The starting design is a nanobody (VHH) modelled against small ribosomal subunit protein uS17 from Candidatus Jorgensenbacteria. It lies across the target's strands, using all three CDRs and part of its framework. Nothing here comes from a binding experiment: every structure and effect is a computational prediction.

Target: MRKLKGTIVSDTMNRTRVIEITRTKKHRRYERYFTVTKRLKADDPKNEYKTGEAVVIEETRPLSKEKRWRVVARISNK

Starting nanobody: QVQLVETGGGLVQPGGSLRLSCTASGFILYDYATTWYRQAPGKQRELVAVIASNDGGANYTDSVRGRFTISRDNTKNMVYLQMNSLKPEDTAVYYCNVYAIGSWGQGTQVTVSS

The predicted pose of the binder on its target:
Amino acid sequence: MRKLKGTIVSDTMNRTRVIEITRTKKHRRYERYFTVTKRLKADDPKNEYKTGEAVVIEETRPLSKEKRWRVVARISNK
Amino acid sequence: QVQLVETGGGLVQPGGSLRLSCTASGFILYDYATTWYRQAPGKQRELVAVIASNDGGANYTDSVRGRFTISRDNTKNMVYLQMNSLKPEDTAVYYCNVYAIGSWGQGTQVTVSS
Repeated sequence: MRKLKGTIVSDTMNRTRVIEITRTKKHRRYERYFTVTKRLKADDPKNEYKTGEAVVIEETRPLSKEKRWRVVARISNK
Repeated sequence: QVQLVETGGGLVQPGGSLRLSCTASGFILYDYATTWYRQAPGKQRELVAVIASNDGGANYTDSVRGRFTISRDNTKNMVYLQMNSLKPEDTAVYYCNVYAIGSWGQGTQVTVSS
């Protein structure tokens, strides 16, 4: 199961969180770094995770057309 | 060298307003989600607001919704927190954070005193 780390940018939908994943990638041909950003919907059946939290999401079977992820943990930033 | 610096804190009366600034150096804020947190003495750090990357929108914790506005000025590489209708319970040190970079600022003190 694939896991990703990101920031919750929206918690307004019931049982669903929007997570933003930003990665730095190296361009092989030019050997330069650039950013790639995705926004993914993840299941939060208890409405437990809130906007602004850093979280781990895990890939699941599709729960809806757009929801293929589940929030599984909070990332502590201490 | 990656750095975030918060400014704009101060002493204000209840009902007043302040605008906090978060200035980034070493990376472009537009490319990342930026989060404001706050921490009152003796309390756990709490989430306030987030602005998504690439003009992706803003969201707020319930206690500040309708009173606070997070925004970004990409020409200055800054994120702002406009705080209106301030209350004593808003008293805290305010921090900006970009999780993807792992960066925090030093914080700016906001005191709302009757």

Numbering is sequential along each chain, without an antibody scheme. In CDR1, Asp31, Tyr32 and Ala33 rest on target Thr35, Thr22 and Thr7 respectively. In CDR2, Val50 and Ala52 cover target Val9, while Ser53 hydrogen-bonds to target Glu20 and Arg39. CDR3's Tyr99 lies over target Lys5, Gly6, Ala54 and Ile75, and framework Tyr37, Leu47 and Trp104 meet target Gly52, Glu53 and Asn77. All changes are in the nanobody, and each candidate is built on and compared with the best design so far, the current lead.

The first candidate combines Asp31Leu, Ala33Pro, Asn54Arg and Tyr99Phe. Three of the old residues make the contacts just described, and Asn54 only grazes target Thr37 and Arg39. Predicted binding is improved, and this becomes the current lead. Leu31 adds a backbone hydrogen bond to target Thr37, and Phe99 keeps the tyrosine's partners. Pro33, which has no backbone NH, trades a hydrogen bond to target Glu20 for packing against it. Nearby, Ala100 reaches target Thr22 and Tyr37 bonds to target Asn77. Closer packing may help, but no single change can take the credit.

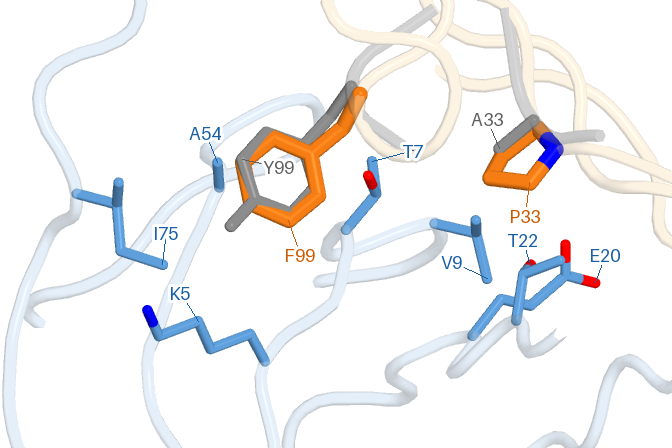
Tyr99Phe and Ala33Pro near target Lys5, Thr7, Glu20 and Ile75, with old side chains gray, new ones orange and target residues blue. Only one of the repeated predictions is pictured each time, with dashes for its possible hydrogen bonds; some don't hold up in repeat predictions, and the text doesn't count them.

Leu31Phe, Val50Leu and Asn59Asp come next. Leu31 touches target Thr35 and Thr37, Val50 covers target Val9, Thr51 and Gly52, and Asn59 bonds to the target's Val9 backbone. The candidate is inferior by the score. Phe31 keeps its contacts, but Leu50 loses Gly52, and Asp59 swaps the Val9 bond for one to Thr51 while sitting close to target Asp11. Repulsion between the two acids may contribute.

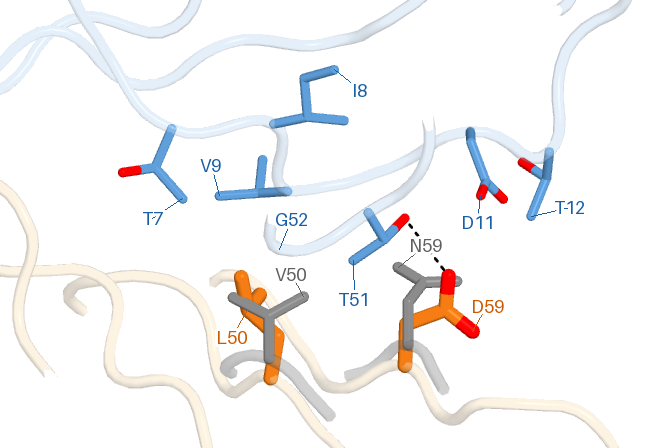
Val50Leu and Asn59Asp beside target Val9, Asp11, Thr51 and Gly52.

In CDR3, Phe99Pro, Ala100Asp and Ile101Leu replace the ring over target Lys5 and Ile75, the alanine against target Thr22, and a residue with no lasting contact. Predicted binding is greatly reduced. The model cannot place this nanobody reliably, so losing the ring's broad surface is only a possible cause.

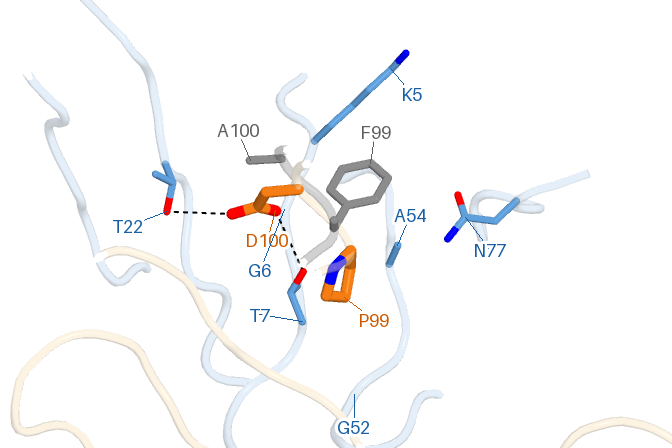
Phe99Pro and Ala100Asp with target Lys5, Gly6, Thr22 and Ala54.

Gly56Glu adds an acid where CDR2 just brushes target Arg39. Predicted binding is reduced. Glu56 makes a salt bridge and a backbone hydrogen bond to Arg39, but Ser53 loses its own backbone bond to that residue. The new pairing seems to displace a more useful one.

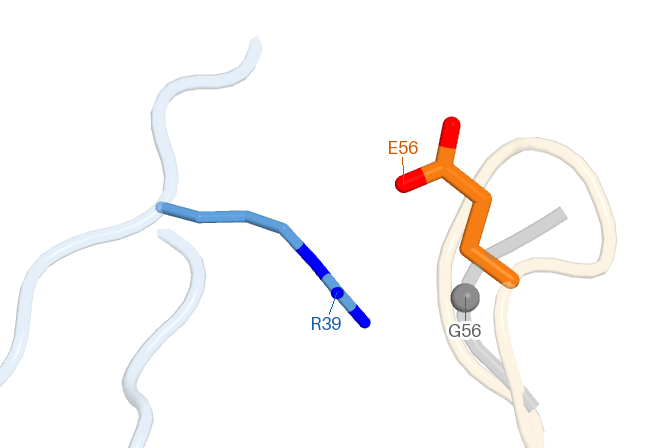
Gly56Glu next to target Arg39.

Leu31Tyr, Val50Phe, Asn97Tyr and Phe99Trp enlarge four residues, which respectively touch target Thr35, cover target Val9, bond to target Asn77 and lie over target Lys5. The result is far inferior by the score. No dependable binding position emerges, and crowding is a plausible but unconfirmed reason.

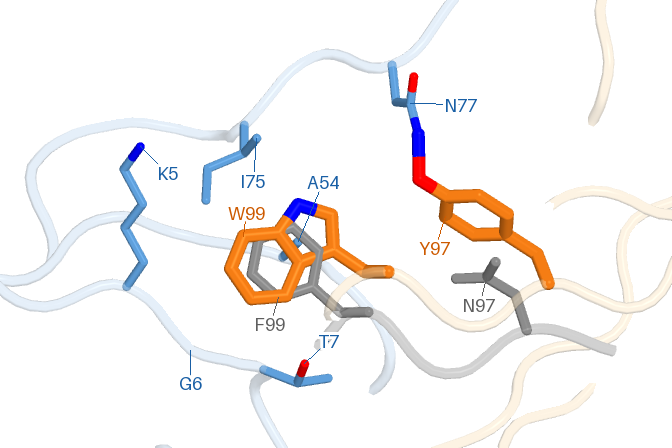
Phe99Trp and Asn97Tyr near target Lys5, Ile75 and Asn77.

Asn59Ser shortens the side chain that bonds to the target's Val9 backbone and rests on target Thr51. Predicted binding is essentially unchanged, and the current lead stays. Ser59 bonds to Thr51 instead, so the Val9 bond appears replaceable. Asp59 made the same swap, which suggests that its charge or the accompanying changes caused that earlier decline.

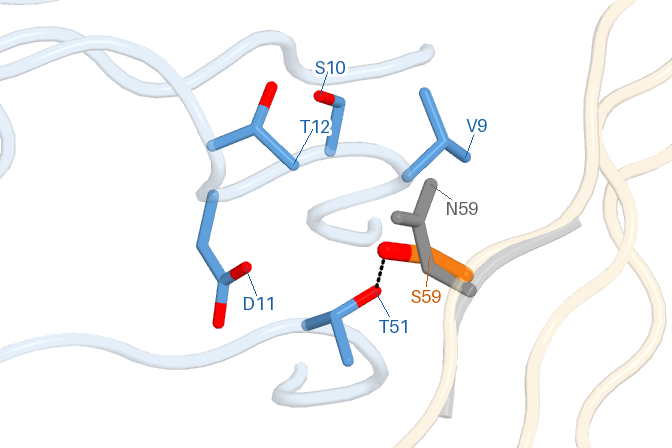
Asn59Ser with target Val9, Ser10 and Thr51.

Gly56Ser puts a small polar group at the glycine that skims target Arg39. By the score, this candidate is inferior. Ser56 bonds to Arg39 and Arg54 to target Thr37, but Pro33 leaves target Glu20, and Ser53 again loses its backbone bond to Arg39. Since an acid and a neutral side chain share that loss, the loop may depend on glycine's small size or backbone freedom.

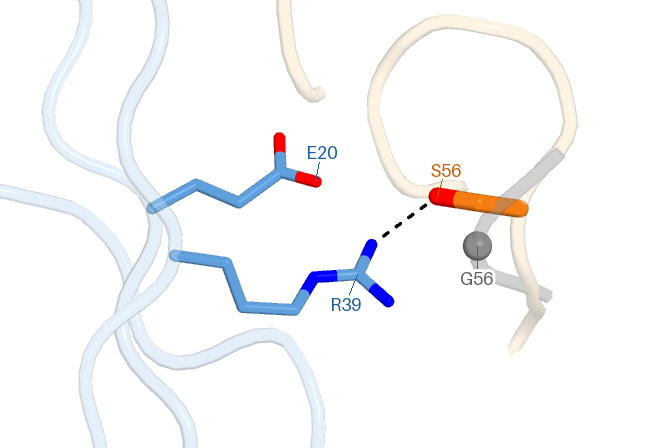
Gly56Ser near target Glu20 and Arg39.

Ile28Thr is then paired with three reversions, Leu31Asp, Pro33Ala and Arg54Asn. Ile28 has no stable partner, Leu31 meets target Thr35 and Thr37, Pro33 sits on target Thr7 and Glu20, and Arg54 lightly touches target Thr37 and Arg39. Predicted binding is reduced. Asp31 bonds to Thr35 and Ala33 recovers its backbone bond to Glu20, but in CDR3, Asn97 loses target Asn77 and Ala100 loses target Thr22. The new bonds apparently do not make up for the lost contacts.

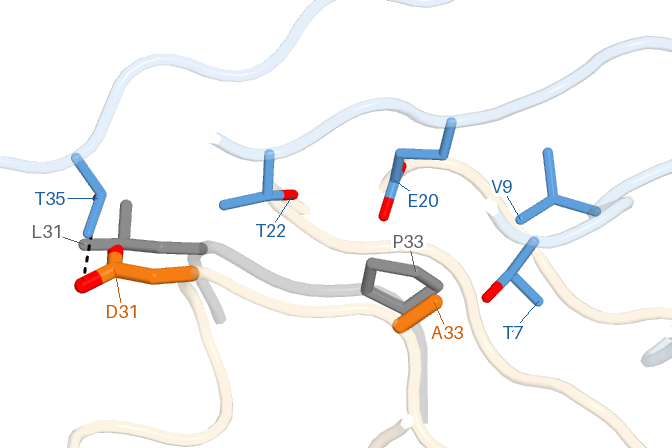
Pro33Ala and Leu31Asp with target Thr7, Glu20 and Thr35.

Leu31Tyr on its own replaces the leucine against target Thr35. The score is about level, so the change is not kept. Tyr31 gives up that packing but retains the backbone bond to target Thr37. This tyrosine alone is therefore unlikely to explain the steep drop with four aromatic changes.

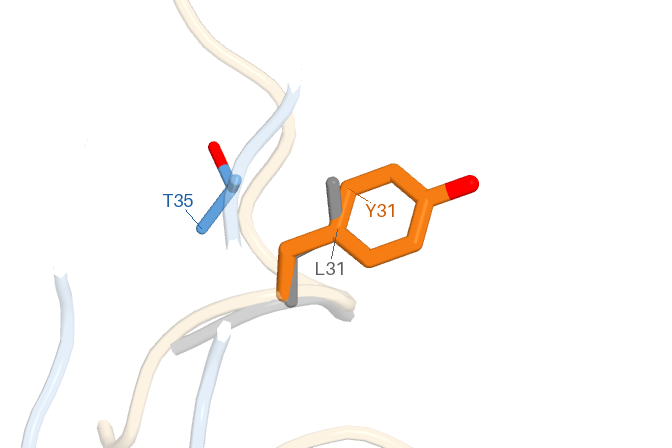
Leu31Tyr beside target Thr35.

Ser53Ile, Arg54Pro, Asn59Phe and Asn97Phe remove polar side chains. Ser53 bonds to target Glu20, Arg54 grazes target Thr37 and Arg39, and the asparagines bond to target Val9 and Asn77. Predicted binding is sharply reduced, and the nanobody's placement becomes uncertain. Losing several hydrogen-bonding groups while constraining CDR2 with proline could account for this.

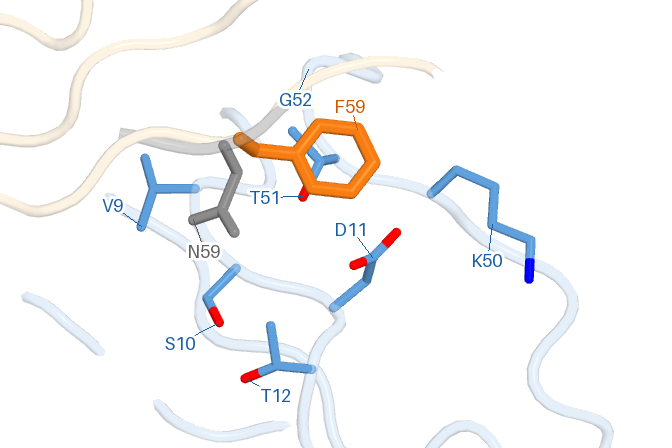
Asn59Phe, laid onto the current lead's pose, near target Val9, Asp11 and Thr51.

Leu31Asp, now alone, puts an acid in place of the leucine on target Thr35. Predicted binding is about the same, and Leu31 stays. Asp31 keeps only the backbone bond to target Thr37. That bond needs no particular side chain, which may be why such different residues fit here.

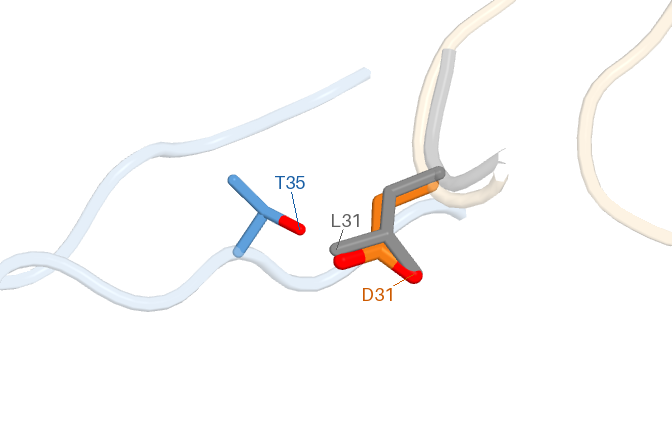
Leu31Asp beside target Thr35.

Ile28Thr by itself alters a CDR1 residue with no persistent target contact. The candidate is comparable by the score and is set aside. Thr28 finds no partner either. With this change and Leu31Asp each neutral alone, the loss in the reversion candidate probably involves Pro33Ala, Arg54Asn or both.

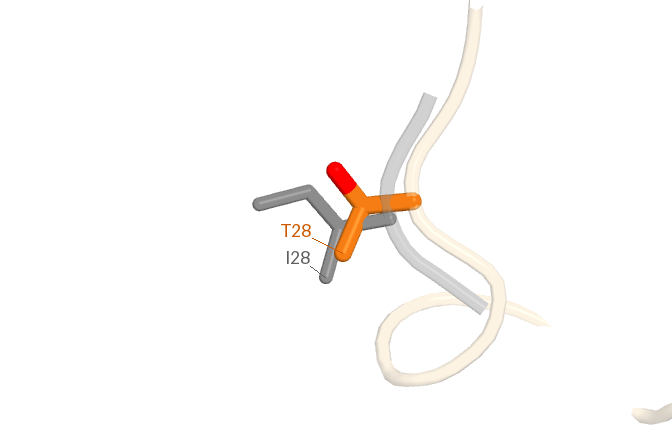
Ile28Thr, with no target residue close enough to be drawn.

Ala100Gly removes the methyl group that touches target Thr22. Predicted binding is practically unchanged, and the current lead keeps alanine. Gly100 makes no lasting contact, so this small patch seems to contribute little.

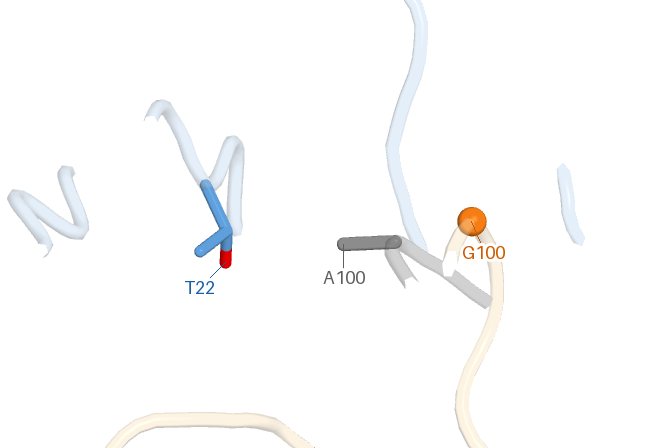
Ala100Gly next to target Thr22.

Ser53Thr adds a methyl group to the residue that bonds to target Glu20 through side chain and backbone, and to target Arg39 through backbone. The candidate is superior by the score and becomes the current lead. Thr53 keeps all these bonds and also presses against Glu20 and target Thr37. Arg54 now bonds to the Thr37 backbone, though it lies near the like charge of Arg39, and Asp55 forms a salt bridge with Arg39. The methyl probably fills a gap and settles the loop while preserving the hydroxyl's role.

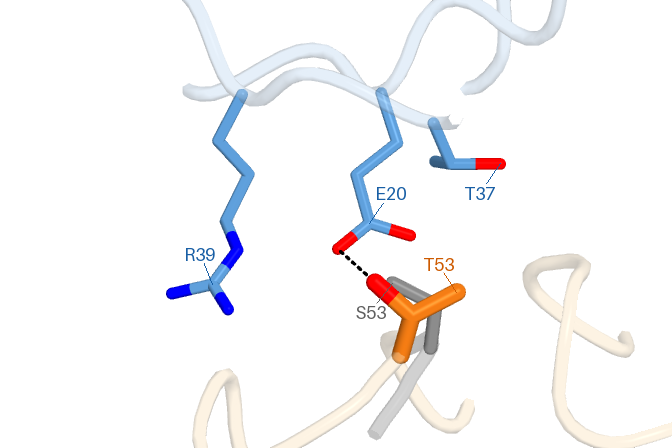
Ser53Thr among target Glu20, Thr37 and Arg39.

Tyr32His, Thr35Leu, Arg54Gln and Gly56Asp follow. Tyr32 rests on target Thr22 and Thr35, the nanobody's own Thr35 skims target Thr7 and Gly52, Arg54 bonds to target Thr37, and Gly56 brushes target Arg39. Predicted binding is much reduced. Leu35 packs more closely and Gln54 adds backbone bonds to target Glu20 and Arg39, but His32 retains only Thr22 and Asp56 has no steady partner. Leu47 loses target Glu53, and Asn97 loses target Asn77. Thr53 also loses its backbone bond to Arg39, echoing the other Gly56 replacements, although the four changes cannot be separated.

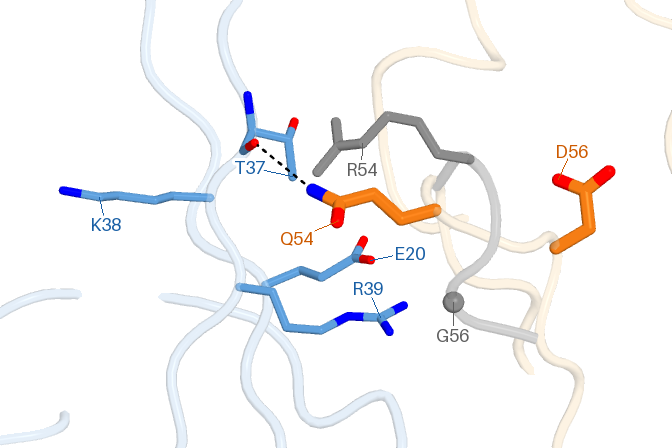
Arg54Gln and Gly56Asp near target Glu20, Thr37 and Arg39.

Ala52Gln, Thr53Leu and Phe99Lys alter the alanine on target Val9, the threonine bonded to target Glu20, and the ring over target Lys5 and Ile75. This candidate is far inferior by the score, and its position on the target is unresolved. Likely liabilities include the missing hydroxyl at 53 and a positive charge placed near Lys5.

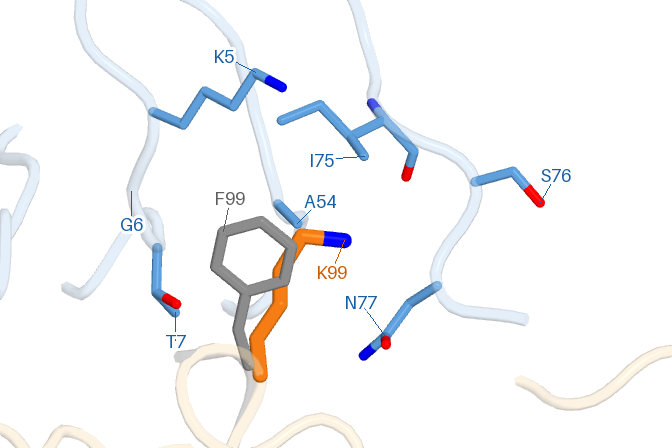
Phe99Lys, laid onto the current lead's pose, near target Lys5, Ala54 and Ile75.

Ile28Thr, Thr34Val and Thr35Val all fall in CDR1. Ile28 and Thr34 have no regular partners, and the nanobody's Thr35 makes only glancing contact with target Thr7 and Gly52. Predicted binding is improved, and the candidate becomes the current lead. Val35 sits against Gly52, while Thr28 and Val34 still make no steady contact. Ile28Thr was neutral earlier, which points toward the valines. Swapping a hydroxyl for a methyl may tighten the interface at 35 or support the nanobody's fold at 34, but neither was tested alone.

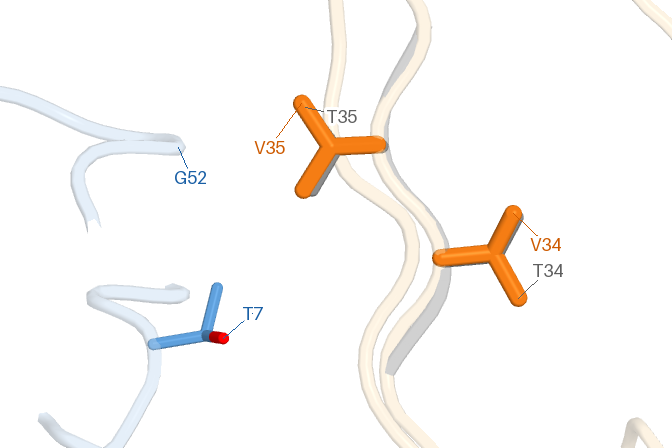
Thr35Val and Thr34Val with target Thr7 and Gly52.

That design is the best overall, carrying Ile28Thr, Asp31Leu, Ala33Pro, Thr34Val, Thr35Val, Ser53Thr, Asn54Arg and Tyr99Phe. Its predicted binding is greatly improved over the start, with moderate confidence in the modelled interface.

Final nanobody: QVQLVETGGGLVQPGGSLRLSCTASGFTLYLYPVVWYRQAPGKQRELVAVIATRDGGANYTDSVRGRFTISRDNTKNMVYLQMNSLKPEDTAVYYCNVFAIGSWGQGTQVTVSS

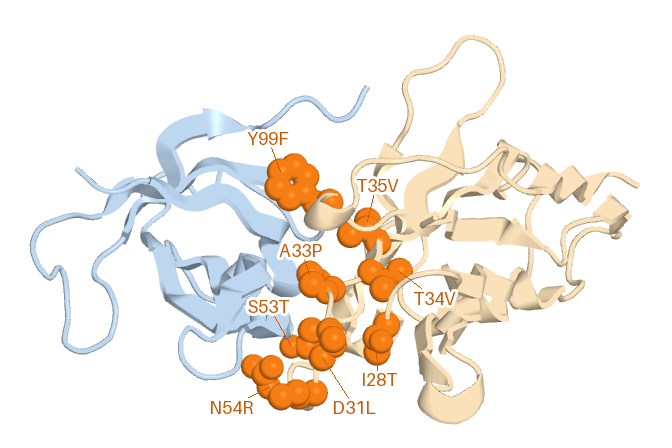
The whole final complex, with the target pale blue, the nanobody pale orange and side chains that differ from the start as orange spheres.

Against this target, the predictions favor a CDR2 that hydrogen-bonds to target Glu20 and Arg39, with threonine at nanobody position 53, glycine at 56 and Asp55 pairing with Arg39. They favor compact nonpolar residues at 33, 35, 50 and 52 over target Thr7, Val9 and Gly52, and phenylalanine at 99 over target Lys5, Gly6, Ala54 and Ile75, though these preferences rest on combined changes. Small neutral polar residues suit 59 and, less certainly, 97, which faces target Asn77. Positions 28, 31 and 100 tolerate the single changes tried. The predictions argue against adding a side chain at 56, even to make a salt bridge, and more tentatively against an acid at 59 near target Asp11, a positive charge at 99, or several bulky replacements at once.